A glutamate set among largely nonpolar side chains was the most distinctive residue of the helical site studied on a bacterial Xaa-Pro dipeptidase. The binder was an 82-residue minibinder. All structures and effects described here were predicted by modelling, and none was tested experimentally.

Target sequence: MSTSLPQEFSQLEHLVDEWAIEDGHERYVKRVNSSMEEIQSFYDQVFPYAEEAVAYVDKFDYSEPLPDDVANLRNLLYSLITVSLAVELWNQPRVKHSANTILTRVS

Starting binder sequence: SDREKALEILKKLLENYKKNGGKISKKKVKEVEKELKKLPVYEEYKEQIETIVEHWLKGPSSKRAALYLKILIMEVDADVRN

Predicted complex (target, then binder):
Amino acid sequence: MSTSLPQEFSQLEHLVDEWAIEDGHERYVKRVNSSMEEIQSFYDQVFPYAEEAVAYVDKFDYSEPLPDDVANLRNLLYSLITVSLAVELWNQPRVKHSANTILTRVS
Amino acid sequence: SDREKALEILKKLLENYKKNGGKISKKKVKEVEKELKKLPVYEEYKEQIETIVEHWLKGPSSKRAALYLKILIMEVDADVRN
């Protein structure tokens, strides 16, 4: 069966259209426009596969373009890191900063 | 390039993690963050780098922080090649 992900990760295929986002800014926009329920659901589905997925993608030679299904898997991993703190520390889609780390002058 | 320099700094952090039996001191993590902040390209990866650092400093395990570091390395490496 031809899939948008490698067969070993077929349980994640339904996430690809929404969450396999190659551009970092677009991943940020996706995160901040998603509900915490949507973010938590994505995280809960992907995180159990994360070590295996990283090991799988790591076998490929980055000097050449990745197959489309492997690139989709990699992009799900990018989204995982993008939402990781929202799930693990912030408990909200937007960052929680301690004061004055970034913001004291301009917005 | 400073993107290639950022990639090398991140790879060294991961290598240090591996060589030190899965541990890196919080001091070393902060030193690496300081080095990355010197690079203009830092602004492109700021959120991801802050994510990794916060996972190392406050997260549930160094193993998880290292996993996220591998993912960031993948992203930077892909960008170097584009």
């Amino acid at each position: 069966m031809s899939t948008s992900l490698p067969q070993e990760f077929s349980q994640l295929e339904h996430l690809v259209d929404e969450w396999a986002i190659e551009d970092g800014h677009e991943r940020y926009v996706k995160r901040v426009n998603s509900s915490m329920e949507e973010i938590q659901s994505f995280y809960d589905q992907v995180f159990p596969y994360a070590e295996e997925a990283v090991a799988y993608v790591d076998k490929f030679d980055y000097s050449e373009p990745l197959p489309d299904d492997v690139a989709n898997l990699r992009n799900l991993l990018y989204s995982l890191i993008t939402v990781s703190l929202a799930v693990e520390l912030w408990n909200q889609p937007r960052v929680k900063h301690s004061a004055n780390t970034i913001l004291t002058r301009v917005s | 390039s400073d993107r290639e320099k950022a990639l090398e700094i991140l790879k060294k952090l991961l290598e240090n993690y591996k060589k030190n039996g899965g541990k890196i001191s919080k001091k070393k993590v902060k030193e690496v963050e300081k080095e990355l902040k010197k690079l203009p390209v830092y602004e492109e990866y700021k959120e991801q780098i802050e994510t990794i650092v916060e996972h190392w400093l406050k997260g549930p395990s160094s193993k998880r922080a290292a996993l996220y570091l591998k993912i960031l390395i993948m992203e930077v490496d892909a960008d170097v090649r584009n």

The starting binder met the target through its third and fourth helices. Binder His55, Arg64 and Tyr68 gathered around that glutamate, target Glu88, while binder Leu67, Ile71 and Met74 lay along a nonpolar patch that included target Val54. Each variant added mutations to the working design, the best binder found up to that point, and was compared with it.

## Variant 1: positions 46 and 60

When p.Lys46Met + p.Pro60Asn was introduced, predicted binding held steady, and the starting design was retained. Binder position 46, in helix 3, made no lasting target contact as either residue. Pro60, in a binder loop, had only grazed target Glu88, and Asn60 made no stable contact, so little changed at the interface.

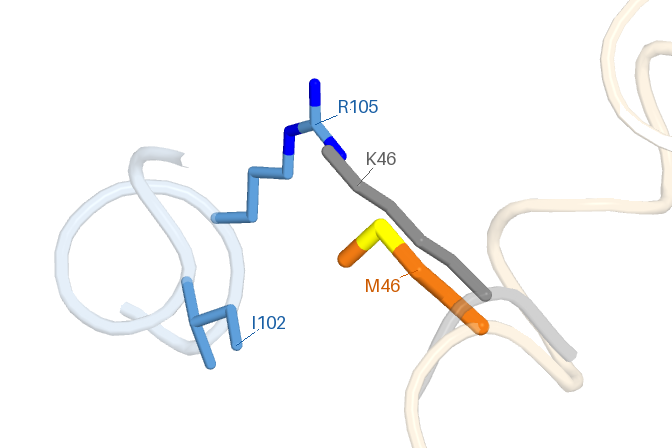
The site of p.Lys46Met with target Ile102 and Arg105, showing the old side chain in gray, the new one in orange and target residues in blue. Dashes in these pictures mark polar contacts in a single prediction; the discussion ignores those that don't recur across predictions.

## Variant 2: positions 63 and 64

Introducing p.Lys63Phe + p.Arg64Val gave much looser predicted binding, and the pair was dropped. In binder helix 4, Lys63 had formed a salt bridge with target Glu51, while Arg64 had formed one with target Glu88 and rested against Phe47. The variant could not be placed reliably on the target, plausibly because neither nonpolar replacement could pair with a carboxylate.

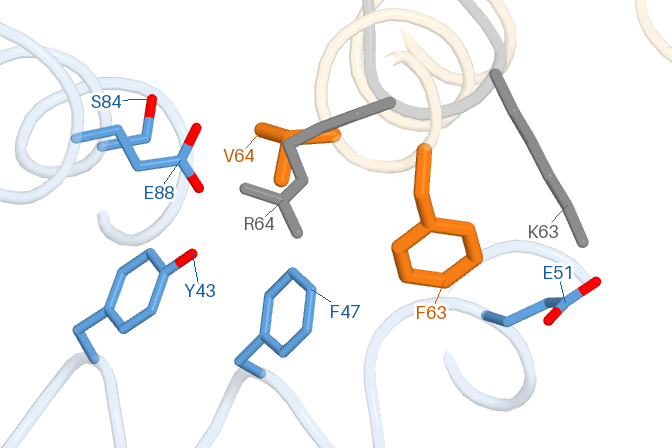
The sites of p.Lys63Phe + p.Arg64Val with target Phe47, Glu51 and Glu88.

## Variant 3: positions 74 and 81

After p.Met74Tyr + p.Arg81Tyr, predicted binding was reduced, and neither mutation was kept. Binder Met74 had lain against target Val54, Val57 and Tyr62. Tyr74 left Val54 and spread toward target Asp58, Leu66 and Arg74, while binder position 81 stayed against target Tyr62. The rigid ring touched more of the surface but may have fitted it less well than flexible methionine.

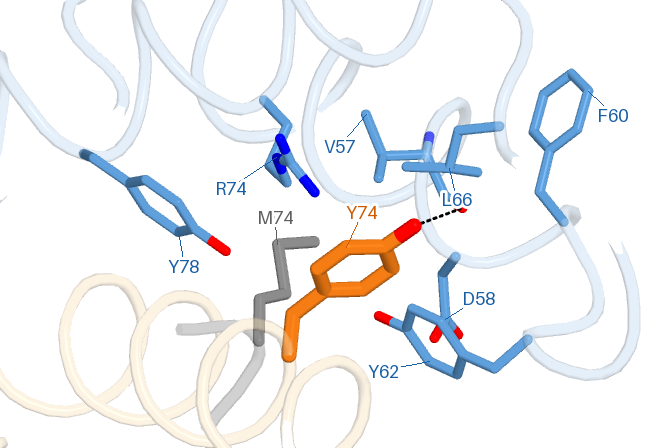
The site of p.Met74Tyr with target Val57, Asp58, Tyr62, Leu66 and Arg74.

## Variant 4: positions 65, 75 and 78

The p.Ala65Gly + p.Glu75Gln + p.Ala78Glu variant looked like a better binder in the model and became the working design. Binder Ala78 had scarcely reached the target, whereas Glu78 formed a salt bridge with target Arg74 and a hydrogen bond with Tyr78, despite lying near the like-charged target Glu22. Binder Gln75 stayed against target Tyr78 but lacked the salt bridge to Arg27, and position 65 remained out of contact.

Elsewhere, binder Leu67 gained contact with target Phe47, and binder Lys63 lost its salt bridge. The new polar bonds may have outweighed the losses, although no mutation was examined alone.

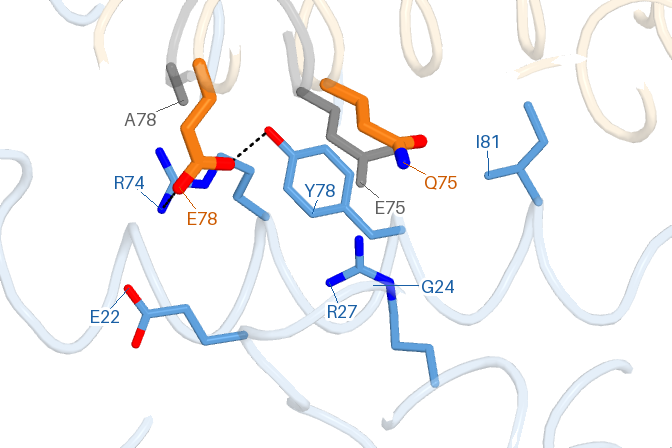
The sites of p.Glu75Gln + p.Ala78Glu with target Glu22, Arg27, Arg74 and Tyr78.

## Variant 5: positions 74 and 81

When p.Met74Phe + p.Arg81Phe was introduced, predicted binding declined sharply, and the pair was discarded. In the working design, binder Met74 touched target Val54, Val57 and Tyr78, with a backbone hydrogen bond to the last. Phe74 kept Val57 but otherwise shifted to target Asp58 and Tyr62. Binder Phe81 lay against target Tyr62 and Ser63 but could not reproduce arginine's hydrogen bond to the Tyr62 backbone. Either loss could have contributed.

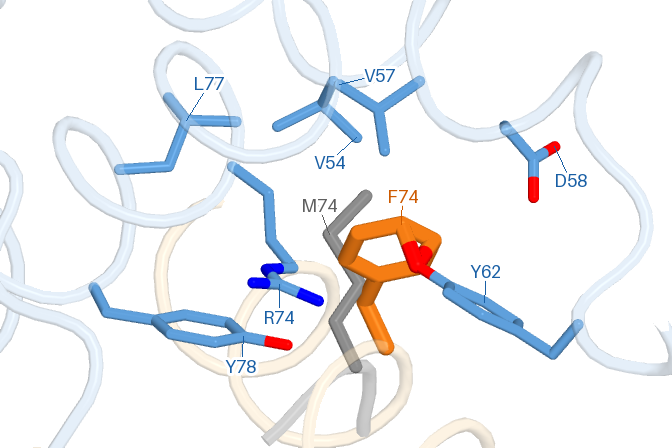
The site of p.Met74Phe with target Val54, Val57, Asp58, Tyr62 and Tyr78.

## Variant 6: positions 74 and 78

Introducing p.Met74Arg + p.Glu78Thr gave looser predicted binding, so the working design stood. The new binder arginine hydrogen-bonded to the backbone of target Val57 and Phe60 but gave up methionine's contacts with Val54 and Tyr78. The shorter, uncharged binder Thr78 lost the bonds to target Arg74 and Tyr78, and binder Arg81 lost its hydrogen bond. The new backbone bonds apparently did not compensate.

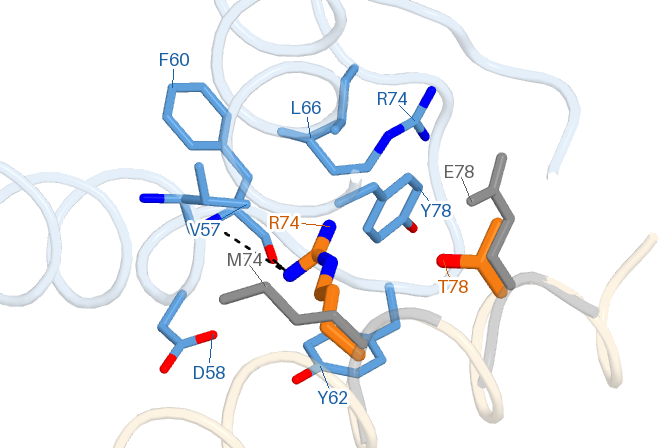
The sites of p.Met74Arg + p.Glu78Thr with target Val57, Phe60, Arg74 and Tyr78.

## Variant 7: positions 48 and 75

After p.Gln48Lys + p.Gln75Leu, predicted binding was greatly improved, and both mutations were carried forward. Binder position 48, in helix 3, still touched target Ile81, and position 75 still touched target Tyr78. Binder Arg64 gained a hydrogen bond to target Tyr43. Leucine probably made a better partner for the aromatic ring than a polar amide did, but the largely unchanged contacts did not explain the size of the gain.

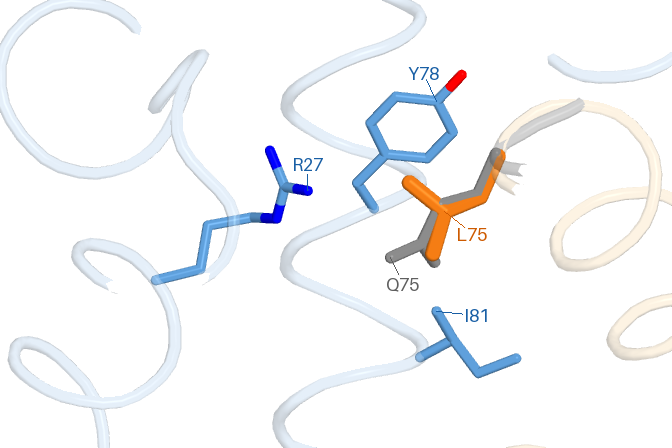
The site of p.Gln75Leu with target Arg27, Tyr78 and Ile81.

## Variant 8: positions 51 and 55

The p.Thr51Ile + p.His55Asn variant was predicted to be a better binder and became the working design. In binder helix 3, Thr51 had touched target Ile81 and Leu85 and hydrogen-bonded to Ser84. Ile51 gave up that bond but nestled against all of these residues and target Glu88. Binder Asn55 preserved histidine's hydrogen bond to Glu88.

Binder Glu47 also gained contact with target Leu85, while binder Arg64 settled against Glu88 and released Tyr43. Fuller nonpolar coverage of this target helix was a plausible source of the gain.

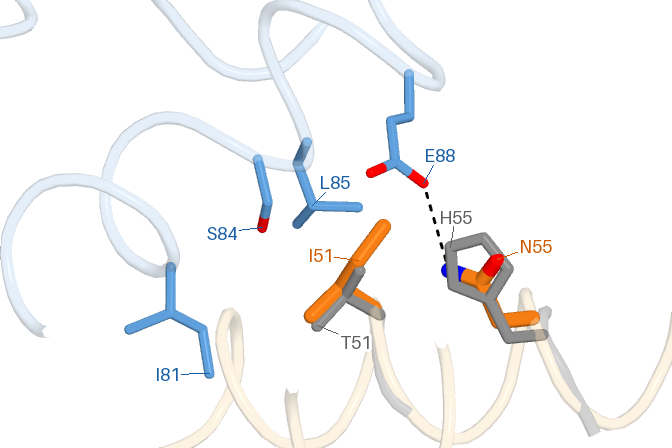
The sites of p.Thr51Ile + p.His55Asn with target Ile81, Ser84, Leu85 and Glu88.

## Variant 9: positions 54 and 71

When p.Glu54Lys + p.Ile71Ala was introduced, predicted binding declined, and the pair was not retained. Binder position 54 touched target Leu89 with either charge. Binder Ile71 had filled the space among target Val54, Leu77, Tyr78 and Ile81, whereas Ala71 only brushed Tyr78. Emptying this hydrophobic pocket was the likelier cause.

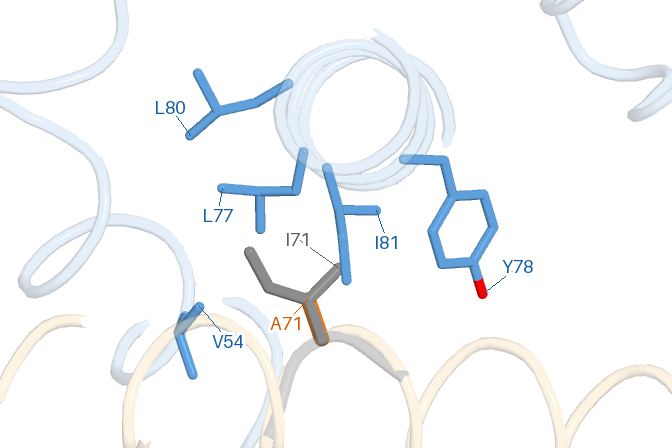
The site of p.Ile71Ala with target Val54, Leu77, Tyr78 and Ile81.

## Variant 10: positions 58 and 63

Introducing p.Lys58Arg + p.Lys63Ser left predicted binding steady and the working design in place. Binder Arg58 skimmed target Glu88, as lysine had, and also Leu89. Binder position 63 made only marginal contact with target Glu51 before and after. This tolerance suggested that Arg64 had been the more serious loss in variant 2, though phenylalanine at 63 could have carried its own cost.

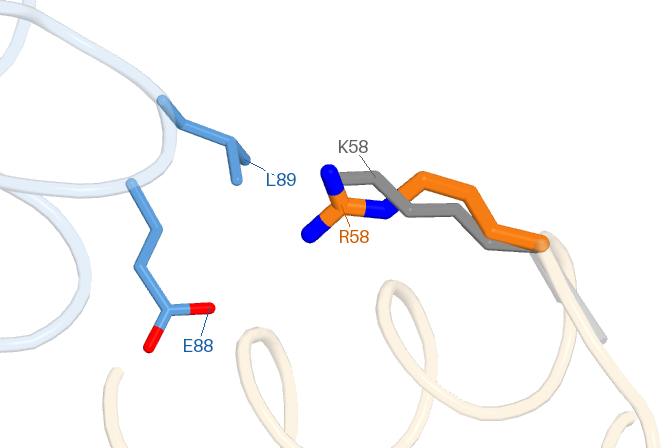
The site of p.Lys58Arg with target Glu88 and Leu89.

## Variant 11: positions 48 and 75

After p.Lys48Leu + p.Leu75Met, predicted binding was reduced, and both mutations were set aside. Binder positions 48 and 75 kept their respective partners, target Ile81 and Tyr78, so the contacts offered no explanation. Methionine may have fitted the ring less snugly, or leucine may have suited position 48 poorly.

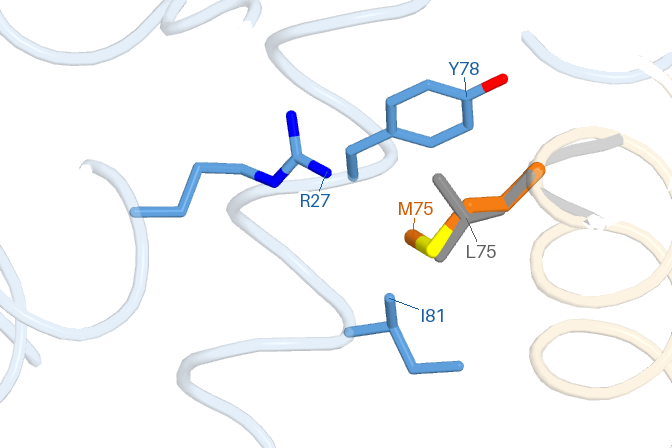
The site of p.Leu75Met with target Arg27, Tyr78 and Ile81.

## Variant 12: positions 71 and 78

In the model, the p.Ile71Val + p.Glu78Gln variant looked neither better nor worse, and it was not adopted. Binder Val71 kept target Leu77, Tyr78 and Ile81 but lost Val54, which binder Leu67 now touched. Binder Gln78 replaced the salt bridge to target Arg74 with a hydrogen bond and kept the bond to Tyr78. Reach and hydrogen bonding therefore seemed more important than charge at position 78.

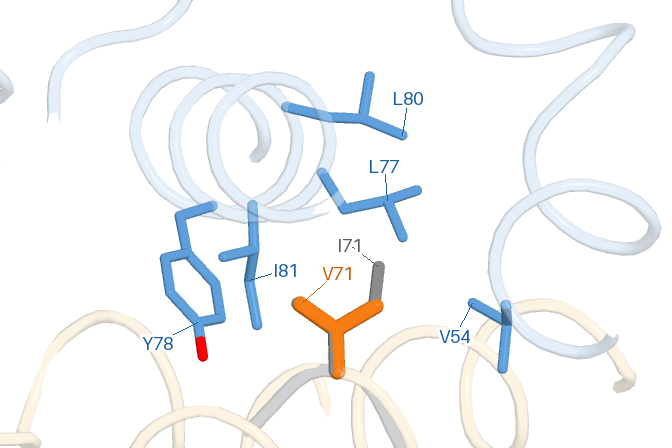
The site of p.Ile71Val with target Val54, Leu77, Tyr78 and Ile81.

## Variant 13: positions 48 and 67

When p.Lys48Ser + p.Leu67Ile was introduced, predicted binding held steady, and the working design was unchanged. Binder Ser48 still touched target Ile81. Binder Ile67 kept target Glu51 but lost leucine's contacts with Phe47 and Ala50. Binder Tyr68 took up contact with Phe47, and binder Arg64 regained its bond to target Tyr43, which may have offset the loss.

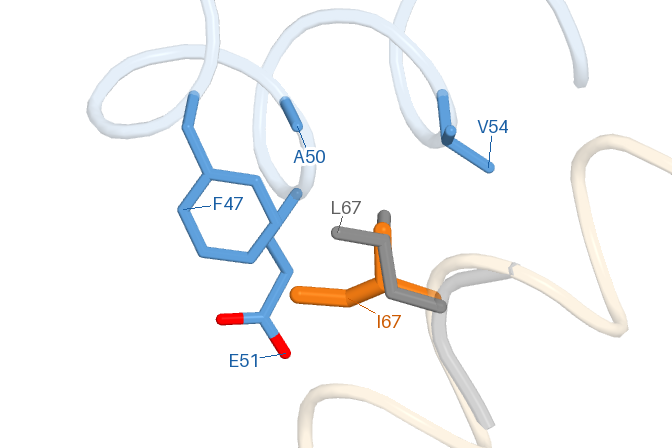
The site of p.Leu67Ile with target Phe47, Ala50 and Glu51.

## Variant 14: positions 67 and 71

Introducing p.Leu67Tyr + p.Ile71Phe gave far looser predicted binding, and the pair was rejected. Binder Leu67 and Ile71, a helical turn apart, had covered the target from Phe47 across to Ile81. With rings at both positions, modelling found no dependable bound arrangement. The added bulk probably exceeded the space between the helices.

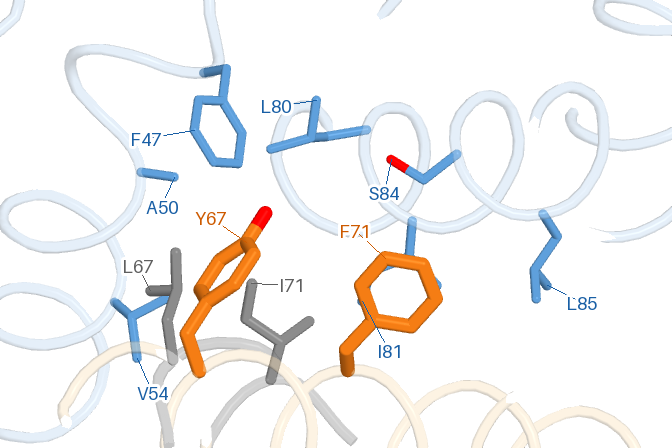
The sites of p.Leu67Tyr + p.Ile71Phe with target Phe47, Ala50, Val54 and Ile81.

## Variant 15: positions 67 and 68

After p.Leu67Arg + p.Tyr68Thr, predicted binding was strongly reduced, and neither mutation was kept. Binder Tyr68 had hydrogen-bonded to target Tyr43 and Glu88 while lying against Ile81 and Ser84, but Thr68 retained only Ile81. Binder Arg67 touched target Phe47 and Ala50 and lost Glu51, and binder Ile51 lost target Ile81. Removing the tyrosine and placing a charge against nonpolar residues may both have been costly.

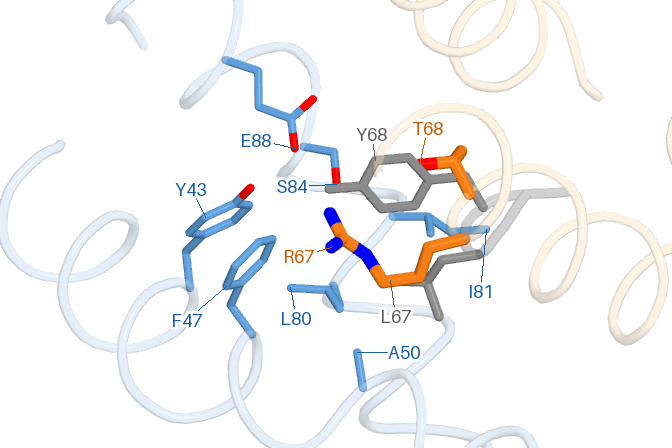
The sites of p.Leu67Arg + p.Tyr68Thr with target Tyr43, Phe47, Ala50, Ile81 and Glu88.

## Variant 16: positions 48 and 75

The p.Lys48Ile + p.Leu75Ile variant was predicted to be a much worse binder and was discarded. Binder positions 48 and 75 still touched target Ile81 and Tyr78, respectively, but binder Ile51 lost contact with Ile81. Isoleucine branches close to the backbone and may have disturbed the fit at either position, although the contacts alone hardly accounted for so large a decline.

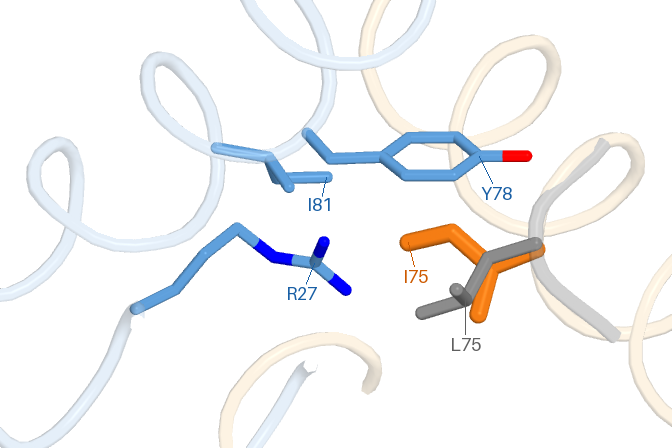
The site of p.Leu75Ile with target Arg27, Tyr78 and Ile81.

## Final design and target preferences

Variant 8 was the best design overall, with a confidently modelled interface and far better predicted binding than the start. It carried p.Gln48Lys + p.Thr51Ile + p.His55Asn + p.Ala65Gly + p.Glu75Leu + p.Ala78Glu.

Final binder sequence: SDREKALEILKKLLENYKKNGGKISKKKVKEVEKELKKLPVYEEYKEKIEIIVENWLKGPSSKRGALYLKILIMLVDEDVRN

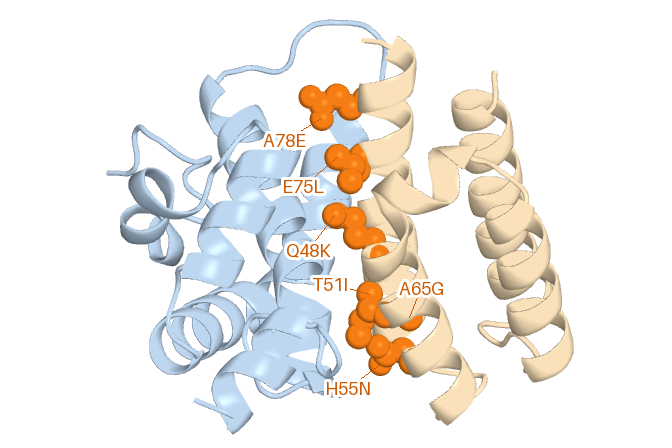
The final complex, with the target in pale blue, the binder in pale orange and side chains that differ from the start as orange spheres.

Because mutations were made in groups, preferences at single positions remained inferences. The predictions favored an aliphatic core on the binder: isoleucine at 51 against target Ile81 and Leu85, leucine or isoleucine at 67, isoleucine or valine at 71, methionine at 74 between target Val54 and Tyr78, and leucine at 75 against that tyrosine.

Around this core, they favored polar partners for target Glu88, supplied by binder Asn55, Arg64 and Tyr68, and glutamate or glutamine at binder position 78 to reach target Arg74 and Tyr78. Binder Arg81 was present in every improved variant, while binder positions 46, 58, 60 and 63 tolerated some change.

The predictions disfavored variants with aromatic rings at binder positions 67 and 71 or at 74 and 81, arginine at 67 or 74, or alanine at 71. They also disfavored those that removed binder Arg64 or Tyr68, or that combined a nonpolar residue at 48 with the replacement of Leu75. Overall, they favored close-fitting aliphatic side chains bordered by polar groups long enough to reach the target's charges.